The target was a DUF6894 domain-containing protein from Sphingomonas.

Target sequence: MPSYHIELRTHDRVWETLDIDRENQTDLRIEVARFVGELLRDHAGKIWEDKDWRVDVTDQSGLILFVMQLFVTDSAAAIPMRR

Starting antibody Fv, numbered sequentially along each chain: VH: QVQLPESGPRLVKPSETLSLTCSVSGESITRRYVAWTWIRQHPGKGLEWIGNIDYSGKTNYSPSLKTRLTISIDTSKNQFYLRLNSATAADTAVYYCARGGGRFFSSENGAKKMDVWGQGTTVTVSS VL: DIVMTQSPLSLPVTPGEPASISCRSSQSLQYSRGVNRLDWYLQKPGQSPQLLIYLASNRASGVPDRFSGSGSGTYFTLKISRVEAEDVGVYYCMQYLQFPPTFGQGTKVEIK

Backbone model:
């Protein structure tokens, strides 16, 4: 069964990894999405501190197959209220 | 808040089975990407990884204990268990349960980031 | 099995001063570029171990920023920038690159 390596990073620091064994790419993508969902649940405050999570998924040869990114930001309408 | 109290007999006779329970509170034992783990600490020695189990019942066992070791899970009771057959004095230790991360189908073997530990229970194997 | 060797085994410290603990592995713990499968634990007197550093350099939740981890490959360092009395206990490194996971023998940190 093929193995894939997942790295989650913020500003080039890897702070979470996962290896997944799956036969097809559709199941792999769903599983990665579920894993990211679990991280959001467990680290809800961290995403607002980091603002940016990048998830790289690589195969055994080191080839990046796909990337997931999560961005959060304040709206422009909210920024003046900080003053 | 997640807690992992261990329970079971404190004294086990040689050749009998050492049996411990870890009760998981504050979250479901069926949580994905979690490995429910047993660790022990021998008198005057450091920590030894024993094995783990995930919500589906898949296990990883330390090779040194594999022939005597059974780890099981009961999701309806939110508990997982350690059984170590044919106990000897060498099995005297403090036993901890811990929550580890990662999937069992990976090179990580669920051993990373053990971020929640039980309080530990002392088991003595003596006649 | 990967053997983890800690140095020193005993580290008397003065509060307010820096401290450094090293951990050497018998094989590289590097899984990929910038990713080393090495965690640090602290066991305070009478307590269970607690996660301190993961993936060689990431502080666990609630761990003060005076703790830092560094290193790659076969050599890793845990540093405490200013030791406090509450930092006493036994520090363990643990590898999980190769099954079975293995711990170092521990470094006992005490106030002198």
């Amino acid at each position: 069964m093929p193995s894939y390596h997942i790295e989650l990073r913020t500003h080039d620091r890897v702070w979470e990894t996962l290896d997944i064994d799956r036969e097809n790419q559709t199941d792999l993508r769903i599983e990665v999405a579920r894993f990211v969902g679990e991280l959001l649940r467990d680290h809800a405050g961290k995403i607002w501190e980091d603002k940016d999570w990048r998830v790289d998924v690589t195969d055994q040869s080191g080839l990046i197959l796909f990337v997931m990114q999560l961005f959060v930001t304040d709206s422009a309408a909210a920024i003046p209220m900080r003053r | 808040q997640v807690q992992l109290p261990e329970s079971g007999p404190r004294l086990v006779k040689p050749s009998e089975t050492l049996s411990l329970t870890c009760s998981v509170s504050g979250e479901s034992i069926t949580r994905r990407y979690v490995a429910w783990t047993w660790i022990r600490q021998h008198p005057g020695k450091g920590l030894e990884w024993i094995g783990n189990i995930d919500y589906s019942g898949k296990t990883n066992y330390s090779p040194s204990l594999k022939t005597r070791l059974t780890i099981s899970i009961d999701t309806s009771k939110n508990q997982f268990y350690l059984r170590l057959n044919s106990a000897t004095a060498a099995d005297t230790a403090v036993y901890y349960c811990a929550r580890g991360g990662g999937r069992f189908f990976s090179s990580e073997n669920g051993a990373k980031k053990m971020d929640v530990w039980g309080q530990g229970t002392t088991v003595t194997v003596s006649s | 099995d990967i053997v983890m060797t800690q140095s020193p085994l005993s580290l008397p410290v003065t509060p307010g001063e820096p401290a450094s603990i090293s951990c050497r592995s018998s094989q590289s713990l590097q899984y990929s570029r910038g990713v080393n499968r090495l965690d640090w634990y602290l066991q305070k007197p009478g307590q269970s171990p607690q996660l301190l550093i993961y993936l060689a350099s990431n502080r666990a939740s609630g761990v003060p920023d005076r703790f830092s981890g560094s290193g790659s490959g076969t050599y890793f360092t845990l540093k405490i920038s200013r030791v406090e009395a509450e930092d006493v206990g036994v520090y363990y490194c643990m590898q999980y690159l190769q099954f079975p996971p293995t711990f170092g023998q521990g470094t006992k940190v005490e106030i002198k």

All structures here, and every gain, loss or lack of change, were computed rather than measured.

The first mutant combined VH Tyr33Asp, VH Ser107Asn and VL Arg37Tyr. Tyr33 (CDR-H1) lay against target Leu18, Glu31, Phe35 and Glu38 and hydrogen-bonded to Glu31. Arg37 (CDR-L1) formed a salt bridge with target Asp19, while Ser107 (CDR-H3) had no stable partner. Predicted binding was reduced, and no reliable complex emerged. Placing a carboxylate among glutamates and removing a salt bridge could both have hurt.

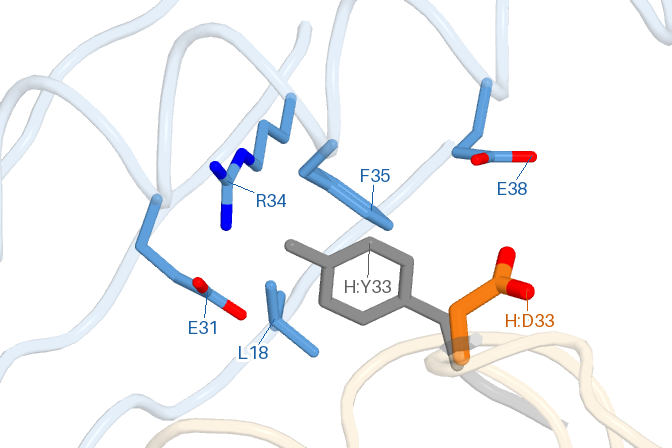
VH Tyr33Asp overlaid on the reference pose near target Leu18, Glu31, Phe35 and Glu38, with the old side chain gray, the new one orange and the target blue. Dashes in these pictures mark polar contacts in a single prediction; the description keeps to bonds found in a majority of the models.

Next came VH Ser106Thr, at a CDR-H3 position grazing target Asp19, with VL Tyr54Trp, at a framework position resting on target Trp15. The modelled interface deteriorated sharply. The placement was too uncertain to read contacts from, though both sites may have lacked room for extra bulk.

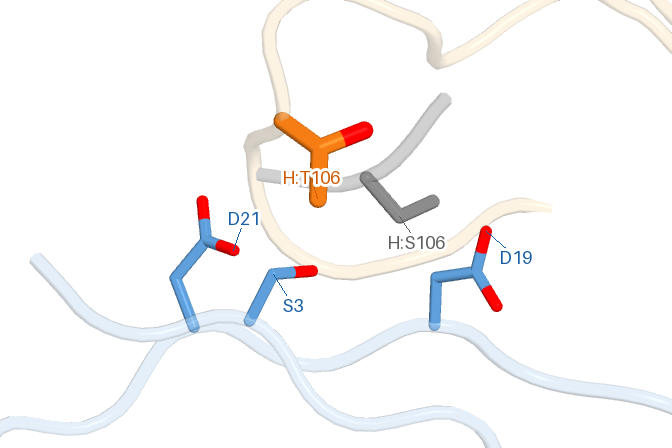
VH Ser106Thr with target Ser3, Asp19 and Asp21.

VH Tyr33Trp enlarged the ring against the target helix, while VL Leu55Ala shortened a CDR-L2 side chain touching target Val14 and Trp15. This was a much poorer predicted binder, with no dependable binding mode. Tryptophan lacks tyrosine's hydroxyl, and alanine probably covered less of the target strand.

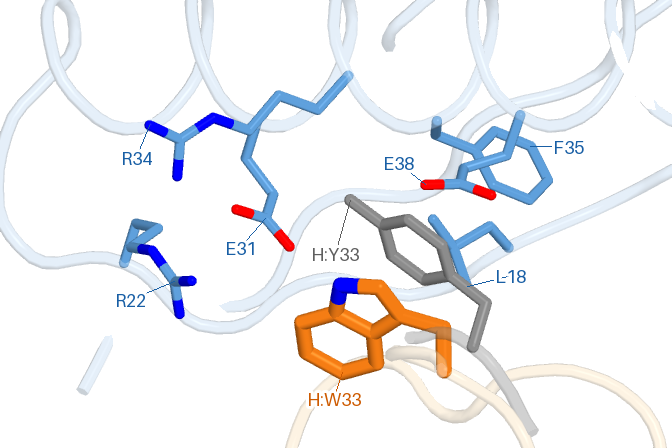
VH Tyr33Trp overlaid on the reference pose near target Leu18, Glu31, Arg34 and Phe35.

VH Tyr33Ile removed that ring altogether and was paired with VH Arg103Tyr. Arg103 (CDR-H3) touched target Leu18 and bridged to Glu31, but sat near the like-charged Arg22. The pair was predicted to be highly damaging, and the complex was unresolved. Hydrophobicity alone may not have replaced what Tyr33 offered, although the second edit could also have been responsible.

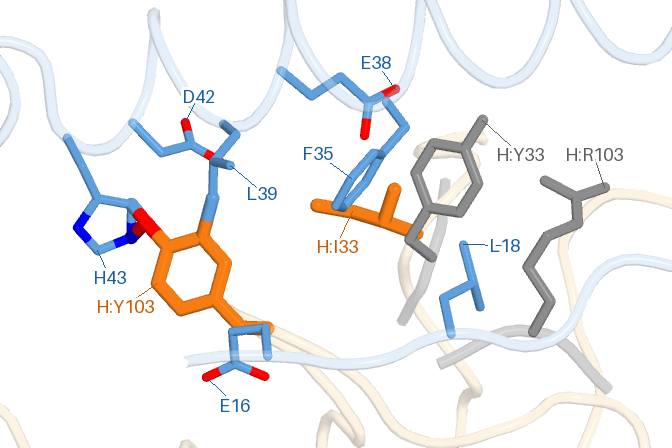
VH Tyr33Ile and Arg103Tyr with target Glu16, Leu18, Phe35 and Glu38.

Another mutant carried VH Arg31Thr and VL Leu55Pro. Arg31 (CDR-H1) paired with target Asp42 close to target Arg41, and Leu55 covered target Val14 and Trp15. Predicted binding was greatly reduced, leaving no trustworthy structure. Threonine could not keep the salt bridge, and proline may have distorted CDR-L2.

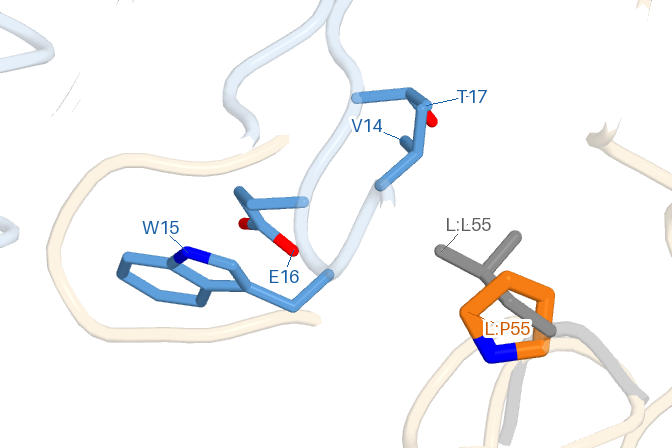
VL Leu55Pro overlaid on the reference pose near target Val14, Trp15, Glu16 and Thr17.

VH Arg31Pro took away the same partner of target Asp42, alongside VL Val35Phe at a CDR-L1 contact with target Val14. The result was a far poorer predicted binder whose position stayed uncertain. Lost charge, a constrained backbone and an oversized ring were all plausible causes.

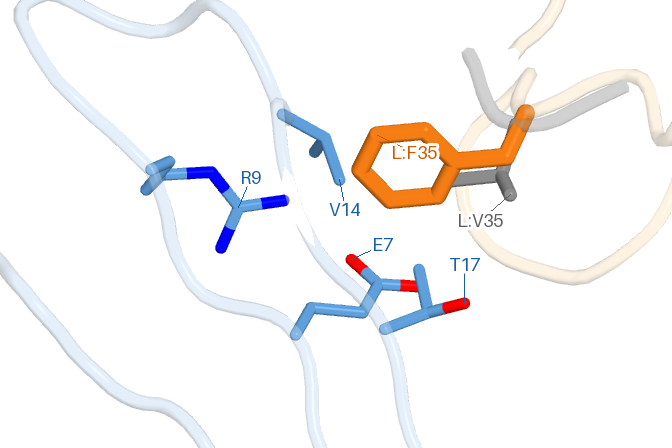
VL Val35Phe overlaid on the reference pose near target Glu7, Arg9, Val14 and Thr17.

VH Arg103Gly stripped off the side chain lying among target Leu18, Arg22 and Glu31, and VL Tyr31His changed the CDR-L1 ring resting on target His5. The modelled interface improved, and this mutant became the reference. His31 kept the His5 contact, Gly103 only brushed Leu18, and VH Phe105 now leaned on target Arg22. Relieving repulsion and letting CDR-H3 settle may have outweighed the lost salt bridge, though neither edit was tested alone.

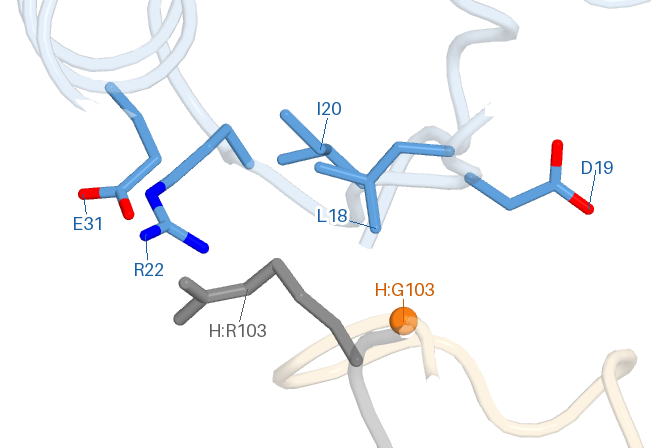
VH Arg103Gly with target Leu18, Asp19, Ile20, Arg22 and Glu31.

VH Arg32Ser, VL His31Phe and VL Tyr54Phe followed. Arg32 (CDR-H1) bridged to target Glu31 near Arg22 and Arg34, while His31 and Tyr54 touched target His5 and Trp15, respectively. Together they were predicted to be severely damaging. No credible complex remained to inspect, but each edit removed a charged or hydrogen-bonding group that this polar surface may have needed.

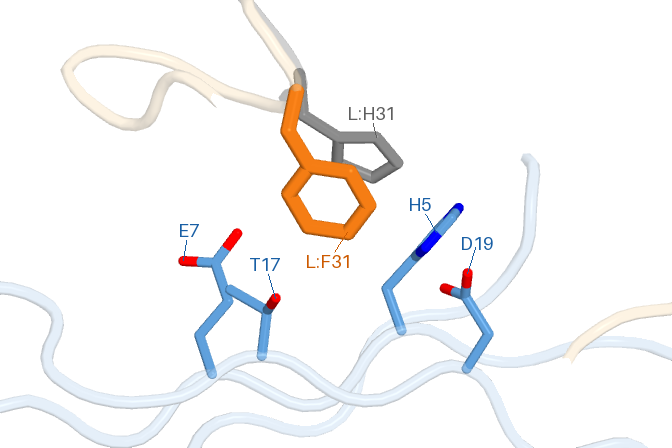
VL His31Phe with target His5, Glu7, Thr17 and Asp19.

The next mutant made VH Ser56Glu in CDR-H2, with VH Gly101Arg and Lys113Arg in CDR-H3. Ser56 and Gly101 had no persistent contacts, and Lys113 paired with target Glu16. Predicted binding was improved, so all three entered the reference. Glu56 formed a salt bridge with target Arg22, Arg101 formed one with Asp42, and Arg113 retained Glu16. VH Arg31 also reached target Glu38, and the VH Gly102 backbone bonded to target Thr17, although Phe105 left Arg22. Matching previously unused positions to opposite charges was the likely benefit.

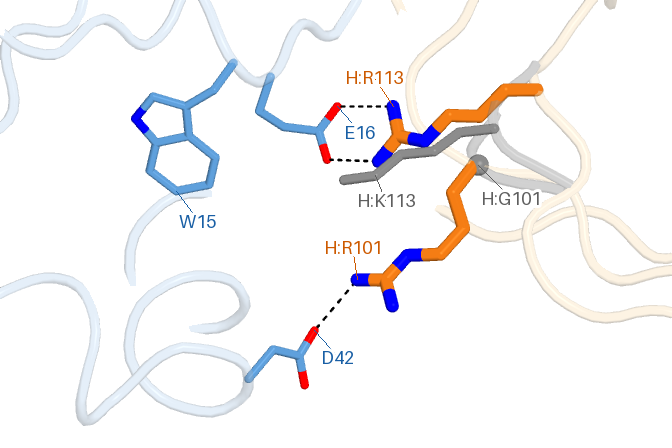
VH Lys113Arg and Gly101Arg with target Trp15, Glu16 and Asp42.

VH Lys112Ser (CDR-H3) and VL Arg33Pro (CDR-L1) changed residues with no steady hold on the target in this reference. The combination was predicted to be advantageous and was carried forward. Neither new residue made a lasting contact, but VL Arg37 now lay against target Thr17. The contacts explained little, and proline may simply have stiffened its loop.

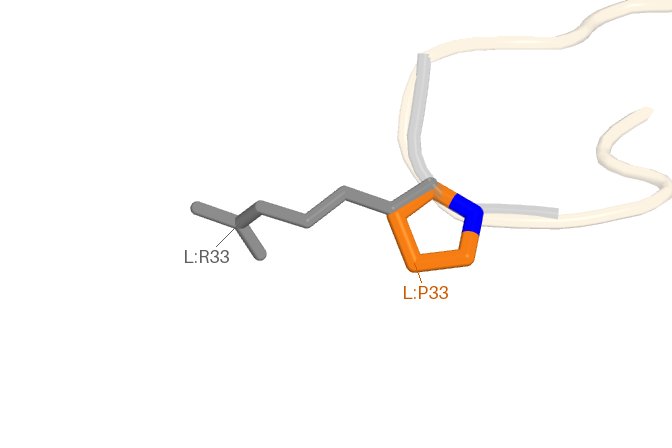
VL Arg33Pro, with no target residue near enough to be drawn.

VH Arg31Lys and Arg32Lys kept both CDR-H1 charges. Arg31 had bridged to target Glu38 and Asp42, and Arg32 to target Glu31. Predicted binding was essentially unchanged, and the reference kept its arginines. Lys31 preserved the salt bridges, suggesting that charge mattered more than shape there. Lys32 lost Glu31, perhaps offset by the lysines sitting clear of target Arg22 and Arg41.

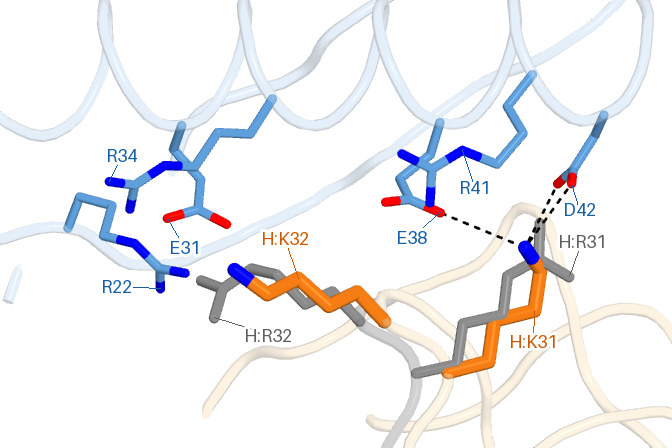
VH Arg31Lys and Arg32Lys with target Arg22, Glu31, Arg34, Glu38, Arg41 and Asp42.

VH Glu56Ser reverted the partner of target Arg22, and VL Pro101Phe altered a CDR-L3 residue with no regular contact. The modelled interface deteriorated greatly. Neither replacement engaged the target, and the backbone hydrogen bonds from VH Gly102 and Gly103 to target Thr17 and Asp19 disappeared. The missing salt bridge probably contributed, but losing the proline could also have shifted neighboring loops.

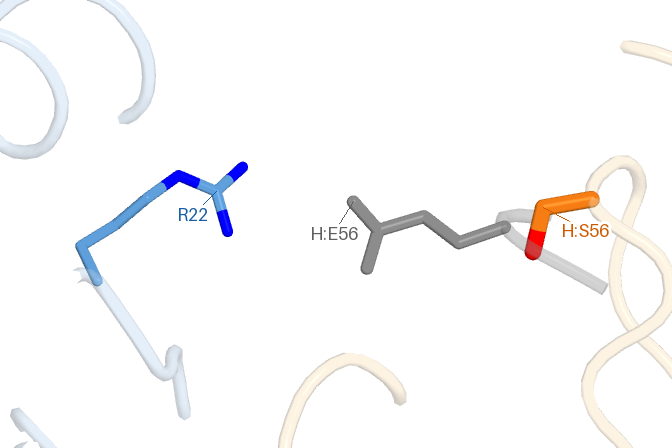
VH Glu56Ser with target Arg22.

VH Gly103Tyr and Phe105Leu were tried with VL Leu55Phe. Gly103 and Phe105 both hydrogen-bonded to target Asp19, backbone to backbone, and Phe105 covered target Leu18 and Ile20. Leu55 by now only skimmed target Val14 through Thr17. This mutant was a much poorer predicted binder. Tyr103 pressed on Asp19 and Phe55 lay along the strand, but Leu105 lost the hydrophobic contacts and the backbone bonds to Asp19 and Thr17 vanished. Added side-chain contact apparently could not replace close main-chain pairing.

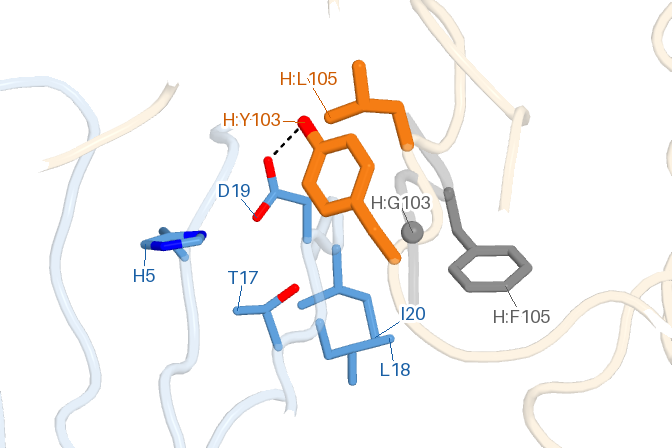
VH Phe105Leu and Gly103Tyr with target Thr17, Leu18, Asp19 and Ile20.

VL Leu55Phe returned with VH Ser106Leu. Leu55 lightly touched target Val14 through Thr17, and Ser106 was just within reach of target Ser3, Asp19 and Asp21. Predicted binding was reduced. Both larger side chains made fuller contact, yet VH Phe105 lost target Ile20, VL Val35 lost Glu7, and VL Arg37 no longer rested on Thr17. The bulk may have displaced better contacts, and leucine was an unlikely match for aspartates.

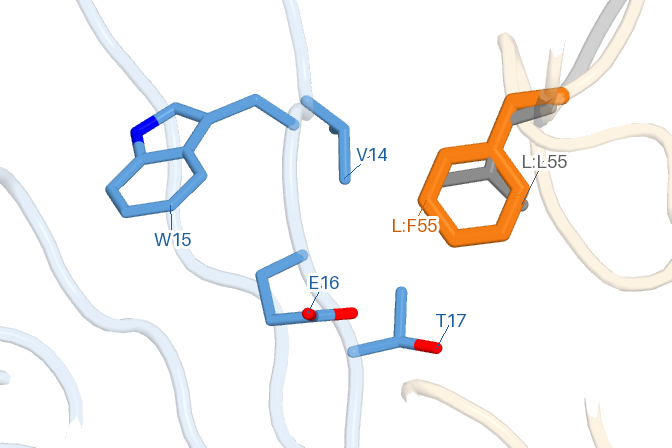
VL Leu55Phe with target Val14, Trp15, Glu16 and Thr17.

VH Gly103Ser added a small side chain at the backbone link to target Asp19. It came with VL Asn58Gly, which removed a CDR-L2 side chain that hydrogen-bonded to target Arg13 and the Val14 backbone and touched Trp15. The pair was predicted to be very damaging. Ser103 lost the backbone bond, as did neighboring Gly102 with Thr17, and Gly58 scarcely reached Arg13. Even serine may have crowded position 103, though the lost asparagine contacts offered an equally good explanation.

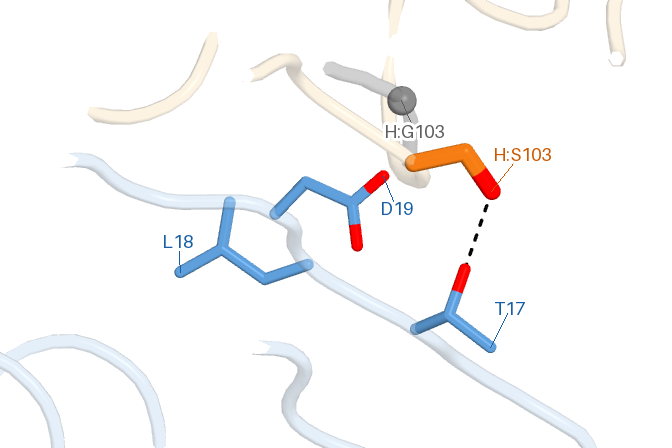
VH Gly103Ser with target Thr17, Leu18 and Asp19.

VH Glu56Lys reversed the charge paired with target Arg22, and VH Ser106Arg lengthened the residue near target Ser3, Asp19 and Asp21. The modelled interface deteriorated. Lys56 faced a like charge, while Arg106 touched Asp21 without forming a salt bridge, and VH Phe105 again lost target Ile20. Repulsion and crowding could each have contributed.

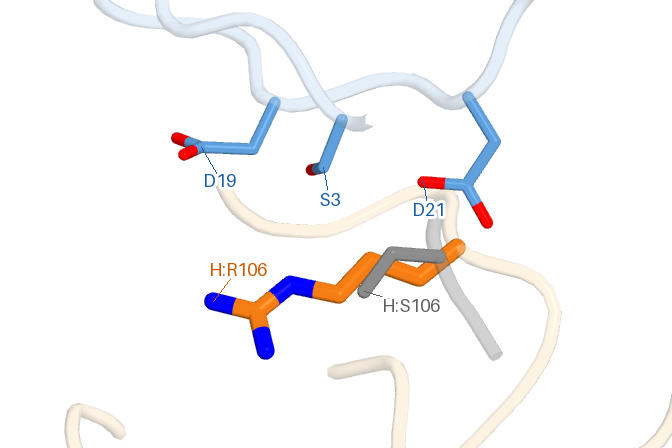
VH Ser106Arg with target Ser3, Asp19 and Asp21.

The best design carried VH Ser56Glu, Gly101Arg, Arg103Gly, Lys112Ser and Lys113Arg, plus VL Tyr31His and Arg33Pro. It was a far better predicted binder than the start, with a confidently modelled interface.

Final sequence: VH: QVQLPESGPRLVKPSETLSLTCSVSGESITRRYVAWTWIRQHPGKGLEWIGNIDYEGKTNYSPSLKTRLTISIDTSKNQFYLRLNSATAADTAVYYCARGRGGFFSSENGASRMDVWGQGTTVTVSS VL: DIVMTQSPLSLPVTPGEPASISCRSSQSLQHSPGVNRLDWYLQKPGQSPQLLIYLASNRASGVPDRFSGSGSGTYFTLKISRVEAEDVGVYYCMQYLQFPPTFGQGTKVEIK

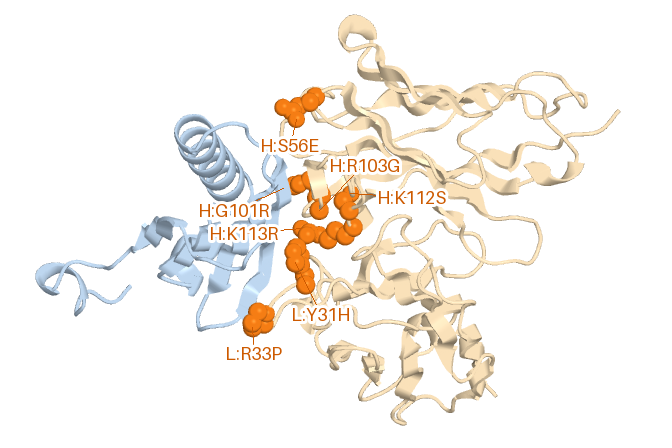
The final complex, with the target pale blue, the binder pale orange and side chains differing from the start as orange spheres.

Overall, the predictions favored a CDR-H3 lying close along target Thr17 to Asp21, with glycines at VH 102 and 103, Phe105 over Leu18 and Ile20, and a small serine at 106. They favored VH Tyr33 against the helix, and complementary charges around it: positive VH 31 and 101 toward target Glu38 and Asp42, VH Arg113 toward Glu16, VL Arg37 toward Asp19, and negative VH 56 toward Arg22. On VL, the preferred set was His31 at target His5, compact Val35 at Val14, and Tyr54 and Asn58 around Trp15. Since edits always came in groups, these preferences remained inferences. The predictions argued against replacing VH Tyr33, removing the charge at VH 31, facing target Arg22 with a positive residue, or adding bulk at VH 103, VH 106 or VL 55 merely to touch more surface.